Side-chain changes in a nanobody modelled against a PqqD family protein

The target was a PqqD family protein from Bacteroidota, and the sequence used may represent one domain of it.

Target sequence: MEPSLIKDIALSDSGFIFNPVTGESFTVNPIGVGILNQLRLGKARQEILDQLVVEFQVDLEQAERDLMDFLNLLKHFRLVSSNE

The binder was a nanobody (VHH) of 125 residues, with the starting sequence: DVQLVESGGGSVQAGGSLRLSCAASGKTLSKYLFGWFRQAPGKEREGVAAGASLFGFRYYADSVKGRFTVSLDNAENTVYLQMNSLKPEDTALYYCAAGSLRNPVGPGGGGYDYWGQGTQVTVSS

Predicted structure:
Amino acid sequence: MEPSLIKDIALSDSGFIFNPVTGESFTVNPIGVGILNQLRLGKARQEILDQLVVEFQVDLEQAERDLMDFLNLLKHFRLVSSNE
Amino acid sequence: DVQLVESGGGSVQAGGSLRLSCAASGKTLSKYLFGWFRQAPGKEREGVAAGASLFGFRYYADSVKGRFTVSLDNAENTVYLQMNSLKPEDTALYYCAAGSLRNPVGPGGGGYDYWGQGTQVTVSS
């Protein structure tokens, strides 16, 4: 099941993230912003992965591990919804 | 196993600053979610700040944003919590924690497999 970004969070181009429901704040680097924007647009995990590999010239297996770890991190802080 | 040892706690007047350290042994924290928690007497333990090297991720609770900064020194395998503009309500036992990104526990739960013993921070008015 594809995770989706929670609709109510604020995301800036500078990497600031705010959840107005919880009052929690987060920051990420520009790569993180790019991933979050793609999640907001509803892109599938594979599409995001392909973009990471092309844009940053990284090994596919490493990019896949990093993306999965990032999605788990976002789930831990309730920034994405997880299906049961 | 990962062992975490906190230091840097103490007493300070309101408005003061302290820097807590959490030295890790066993595994490098760069591949972990690292975090700081605190527990005041009679209160539930609460998350204060967290971070990961992955995509520069940082988290701050509303009560400490703008005042606290979490960081990782990879060379020393040590996590820091810089606490500025301290208030009496920041008085608590502060814990360092670390958890694997590969095995999340789920929303709102733990995800931290390793915990330090805590260091006391006391802020007097």

The site combined a strand running from E24 to V28, the loop residue N29, and helical surfaces at I31 to I35 and R65 to F77. Both chains are numbered sequentially, without an antibody numbering scheme. All structures and outcomes came from a structure prediction model, and real binding may differ.

In the starting design, the backbone of binder residues F55, R58 and Y60 hydrogen-bonded to that of target N29, T27 and S25. Binder L33 in CDR1 and L54, F55, F57 and Y59 in CDR2 supplied nonpolar contacts. From CDR3, L101 and P104 lay against the helix bearing target N72, and R102 formed a salt bridge with target D69. Every change was made to the binder, and each trial was compared with the incumbent, the best design up to that point.

The first trial, G56R+Y59H+G109I, ranked level with the starting design, which remained the incumbent. Binder Y59 had rested against target E24, F26 and F77 and hydrogen-bonded to E24. Histidine kept a flat ring against the same residues and bonded to the backbone of target S25 instead, which may have compensated. Arginine at 56 only grazed target T27 to N29, as glycine had, and position 109 in CDR3 made no lasting contact.

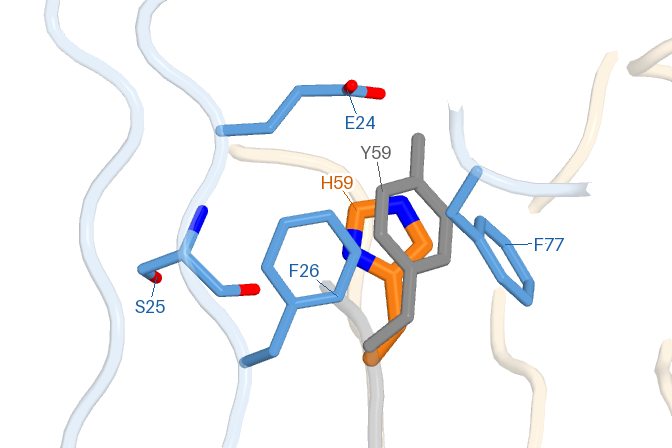
Binder change Y59H beside target E24, S25, F26 and F77, with the old side chain in gray, the new one in orange and target residues in blue. Here and below, any dashes link polar atoms that lie close in one sampled model; only those that persist from model to model count as bonds in the text.

In trial 2, P104V increased predicted affinity, and the variant became the incumbent. Proline had lain against target N72, whereas valine met H76, and the neighbouring binder V105 gained contact with target K75. Removing the proline ring frees the backbone while keeping a small nonpolar side chain, which may have let this version of CDR3 settle further along the helix.

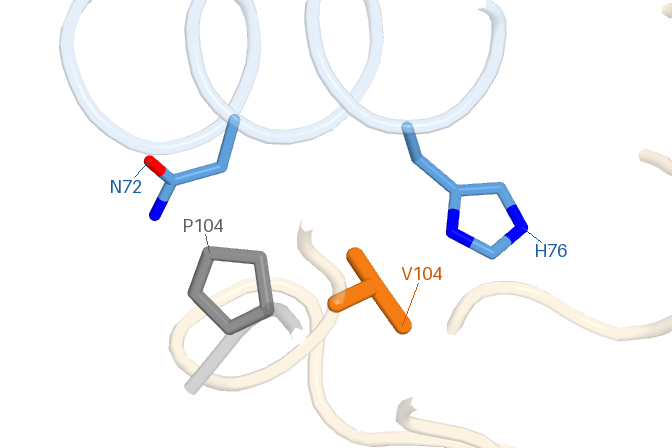
Binder change P104V with target N72 and H76.

Trial 3 made F55S, which scored far below the incumbent. The phenyl ring had sat among target I31, G32, I35, D66 and F70, a largely hydrophobic patch between helices. With serine, the model could not place the binder reliably. A small polar side chain would presumably leave that patch uncovered.

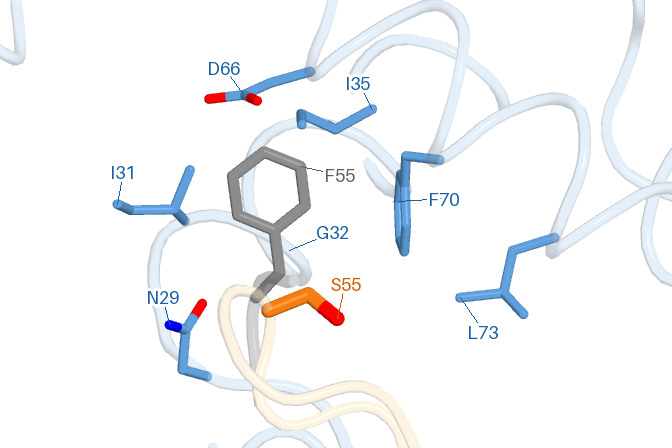
Binder change F55S laid onto the earlier pose, with target N29, I31, G32, I35, D66, F70 and L73.

G109D, in trial 4, left the ranking essentially unchanged and was not kept. Neither glycine nor aspartate engaged the target consistently, so the added charge probably faced solvent. Nearby, binder G108 gained a backbone hydrogen bond to target H76, while binder V105 lost its contact with K75.

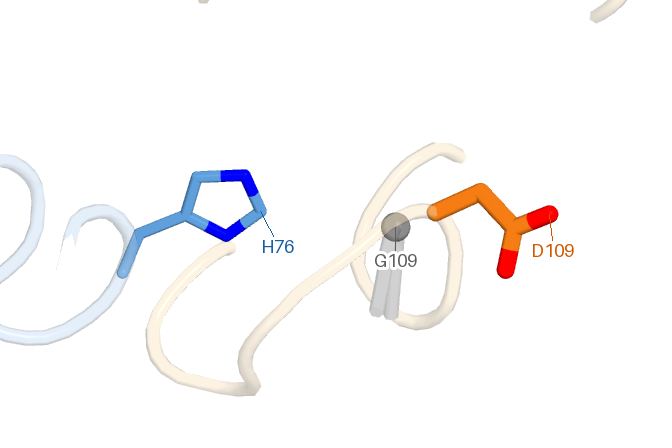
Binder change G109D with target H76.

With L54Y in trial 5, predicted affinity decreased sharply. Tyrosine touched target D66, D69 and F70, as leucine had, and added a hydrogen bond to D69. Elsewhere, the binder gained several contacts and its D62 lost one with target G23. The contacts alone did not explain the decline, although a bulky ring may have been hard to accommodate against the helix.

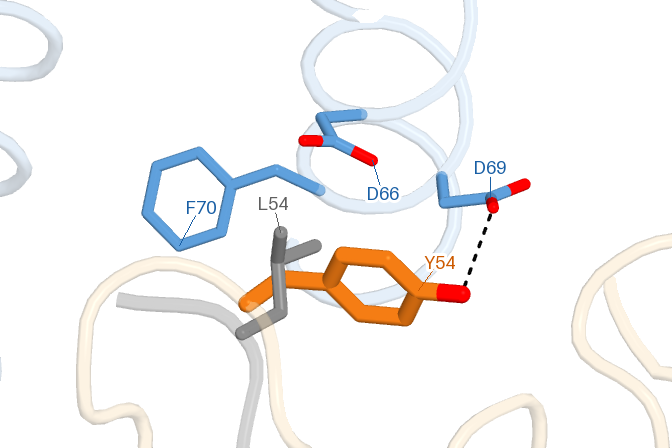
Binder change L54Y with target D66, D69 and F70.

The Y112T variant of trial 6 ranked worse than the incumbent. This CDR3 tyrosine had only brushed target H76 and F77, and threonine made no persistent contact. Binder L33 also lost H76, and binder L101 lost both its contact with L73 and its backbone hydrogen bond to N72. The ring therefore seemed to support neighbouring residues that did touch the target.

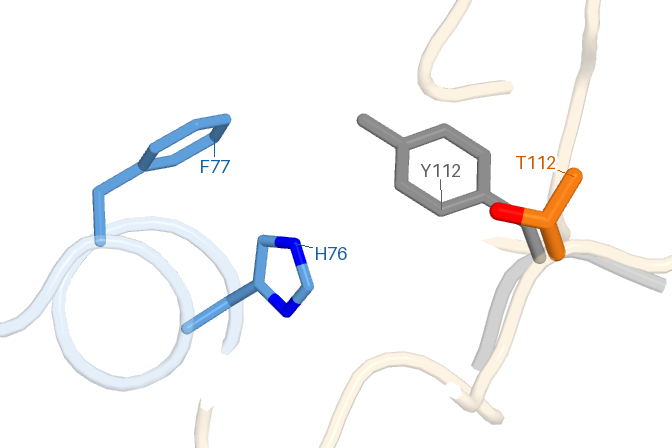
Binder change Y112T with target H76 and F77.

In trial 7, F55Q ranked far worse, and no dependable binding mode emerged. Glutamine is longer than serine, but its polar amide is a poor substitute for a phenyl ring against target I31, I35 and F70. Restoring length alone was apparently insufficient.

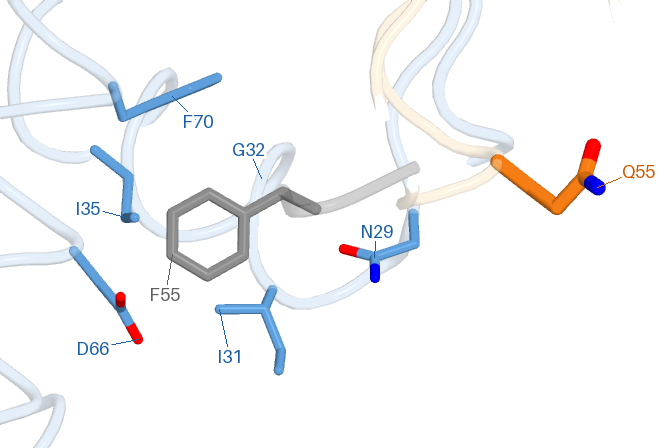
Binder change F55Q laid onto the earlier pose, with target N29, I31, G32, I35, D66 and F70.

Trial 8 combined L33K+L54F+F57L and scored far below the incumbent, leaving the binder's placement uncertain. Binder L33 had covered target L73, H76 and F77, and binder F57 had covered F26, L73 and F77. The changes put a charge at one side of this hydrophobic surface, removed a ring from the other, and enlarged position 54. Any of them could have been harmful, and their effects could not be separated.

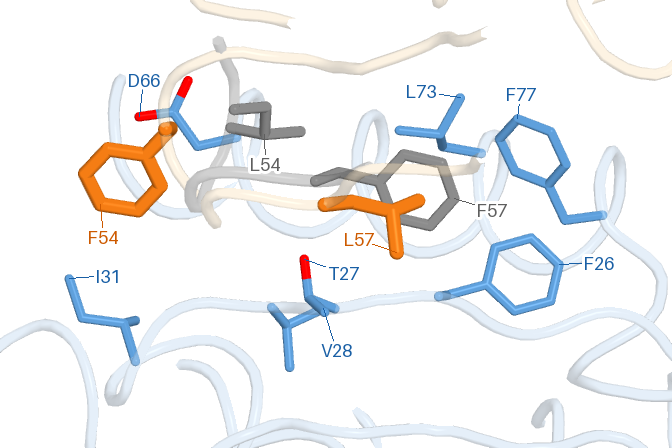
Binder changes F57L and L54F with target F26, T27, V28, I31, D66, L73 and F77.

Predicted affinity held about steady with G109Y in trial 9, and the incumbent stayed. Even this large ring found no stable partner on the target. Binder G108 again gained a backbone hydrogen bond to target H76, while the salt bridge from binder R102 to target D69 disappeared. Position 109 appeared indifferent to both size and charge.

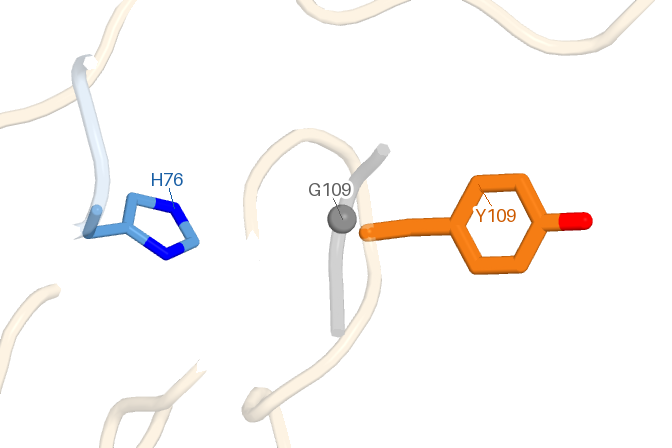
Binder change G109Y with target H76.

Trial 10, F55L+Y59E+G109S, produced a large decrease in predicted affinity, and the model settled on no trustworthy arrangement. Leucine kept position 55 hydrophobic but offered less surface than phenylalanine. Glutamate at 59 removed the ring from target F26 and F77 and would have brought a negative charge near target E24. These were likelier causes than serine at the tolerant position 109, though none was tested alone.

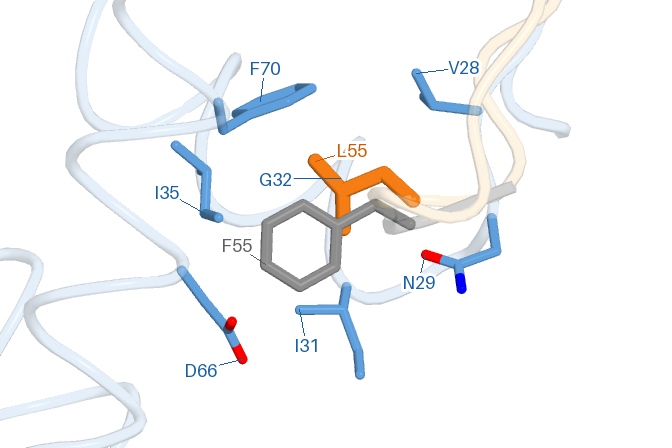
Binder change F55L laid onto the earlier pose, with target V28, N29, I31, G32, I35, D66 and F70.

In trial 11, L54V+R58M+V105G scored above the incumbent and replaced it, with P104V retained. Valine at 54 stayed against target D66 and D69 but no longer reached F70. Methionine at 58 preserved the backbone hydrogen bond to target T27, which needs no particular side chain. Glycine at 105 gave up the contact with target K75 and only skimmed the helix. A compact residue at 54 or a more flexible CDR3 may have eased the fit, but the contacts showed no clear cause and no single change could be credited.

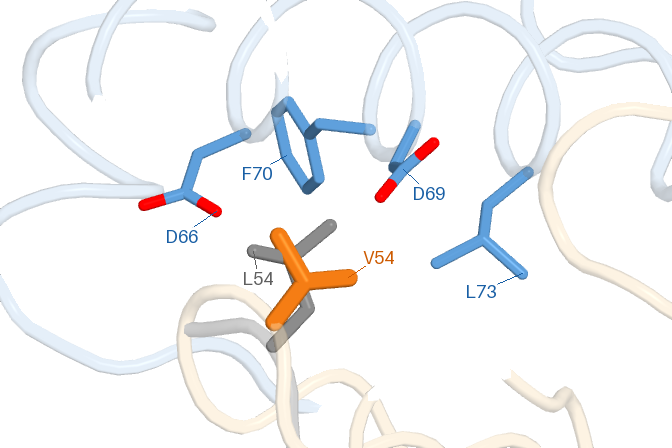
Binder change L54V with target D66, D69, F70 and L73.

L33T+F55E+Y59F, in trial 12, ranked far worse, and the binder adopted a different pose. Binder T33 now met target N29, P30 and I31 instead of L73, H76 and F77. Binder F59 had moved to target D13 and P30, and glutamate at binder position 55 had no regular contact. Burying a carboxylate in the hydrophobic patch beside target D66 would be costly and plausibly drove the shift, although the other changes may have contributed.

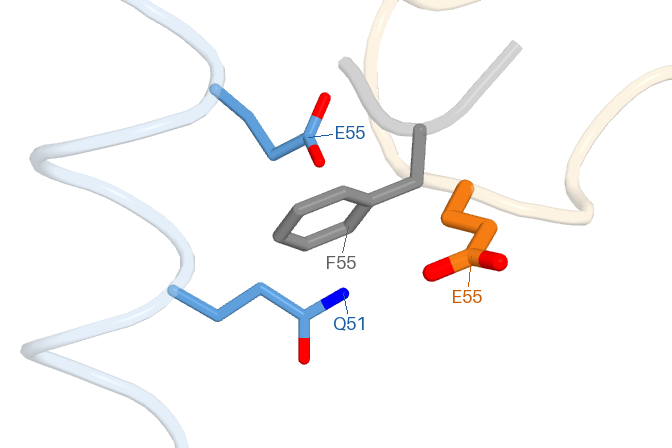
Binder change F55E with target Q51 and E55, the old binder being laid onto the new pose.

Predicted affinity also decreased steeply with F55R in trial 13, and the complex could not be modelled with confidence. Arginine is large and could in principle pair with target D66. Its charged tip, however, seemed no replacement for a nonpolar ring among target I31, I35 and F70.

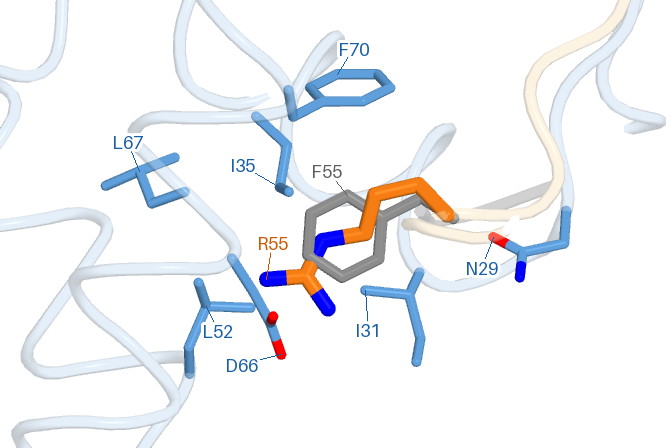
Binder change F55R with target N29, I31, I35, L52, D66, L67 and F70.

Trial 14 restored the original proline through V104P and ranked about even with the incumbent, which was kept. By this stage, valine touched target N72 and H76 and made a backbone hydrogen bond to H76. Proline preserved these interactions and added L73. Binder G105 gained a backbone hydrogen bond to H76, while binder L101 and G110 lost theirs to the helix. Valine's earlier advantage thus appeared to depend on context, perhaps because glycine at 105 now supplied flexibility.

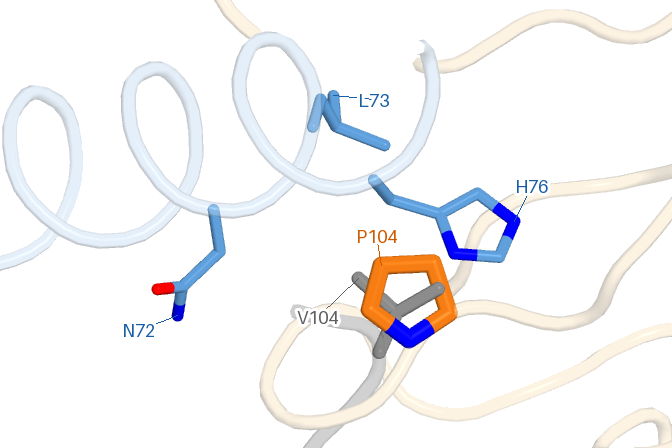
Binder change V104P with target N72, L73 and H76.

In trial 15, F55P scored far below the incumbent. Proline maintained backbone hydrogen bonding to target N29 and still touched G32 and F70, but it lost I31, I35 and D66. Binder V54 also lost target D69. The backbone link survived, so the result pointed to the phenyl ring's coverage of the hydrophobic patch as the missing element.

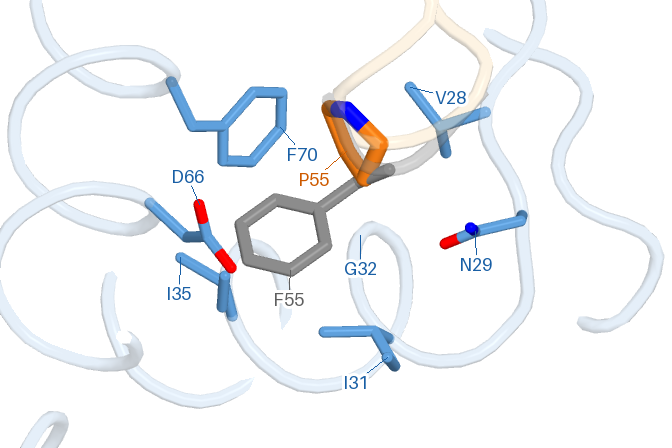
Binder change F55P with target V28, N29, I31, G32, I35, D66 and F70.

M58T, in trial 16, made no appreciable difference to predicted affinity and was not adopted. Threonine kept the backbone pairing with target T27 and added hydrogen bonds to that residue. Such bonds at an exposed strand edge may merely replace bonds to water, which would explain the lack of gain.

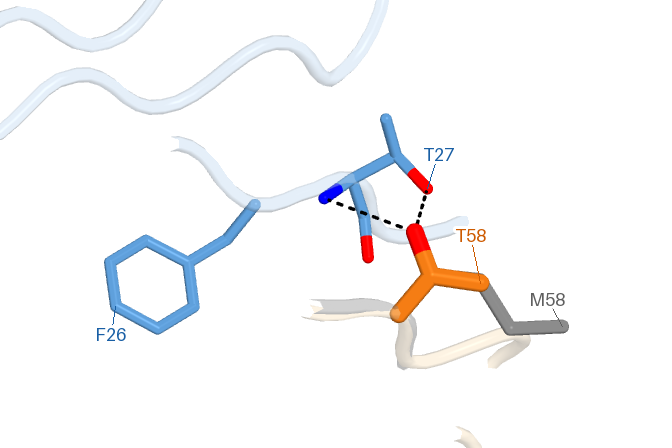
Binder change M58T with target F26 and T27.

The best design overall came from trial 11 and carried L54V+R58M+P104V+V105G. It ranked far better than the starting design, and its interface was predicted with confidence.

Final sequence: DVQLVESGGGSVQAGGSLRLSCAASGKTLSKYLFGWFRQAPGKEREGVAAGASVFGFMYYADSVKGRFTVSLDNAENTVYLQMNSLKPEDTALYYCAAGSLRNVGGPGGGGYDYWGQGTQVTVSS

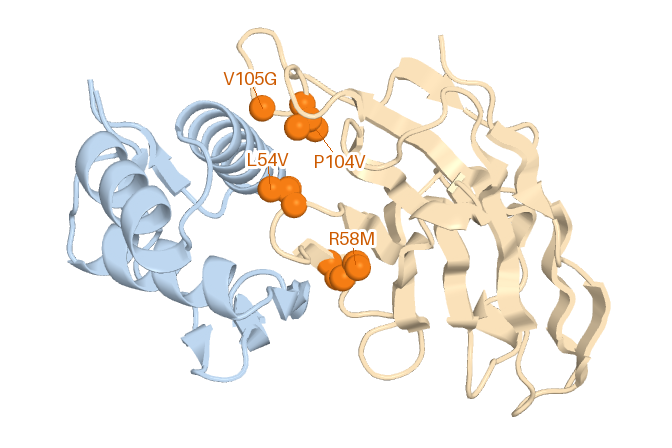
The final complex, with the target in pale blue, the binder in pale orange and side chains that differ from the start as orange spheres.

Overall, the predictions favored a binder that paired its backbone with target S25, T27 and N29 and covered the adjoining hydrophobic surfaces. The clearest preference was for phenylalanine at binder position 55, against target I31, G32, I35 and F70. Serine, glutamine, arginine and proline each ranked far worse there. The best design also kept L33, F57 and a ring at 59 over target F26, L73 and F77, although these positions were changed only in combinations. Along the helix from target D69 to H76, it used L101, R102 and V104, with proline equally acceptable at 104 in that setting.

The predictions further favored a compact aliphatic residue over a ring at binder position 54, and tyrosine over threonine at 112, apparently as support. Position 58 accepted varied side chains, and 109 offered nothing to gain. The changes to avoid were those that shrank the hydrophobic core of the interface or brought charge into it, and extra hydrogen bonds did not by themselves increase predicted affinity.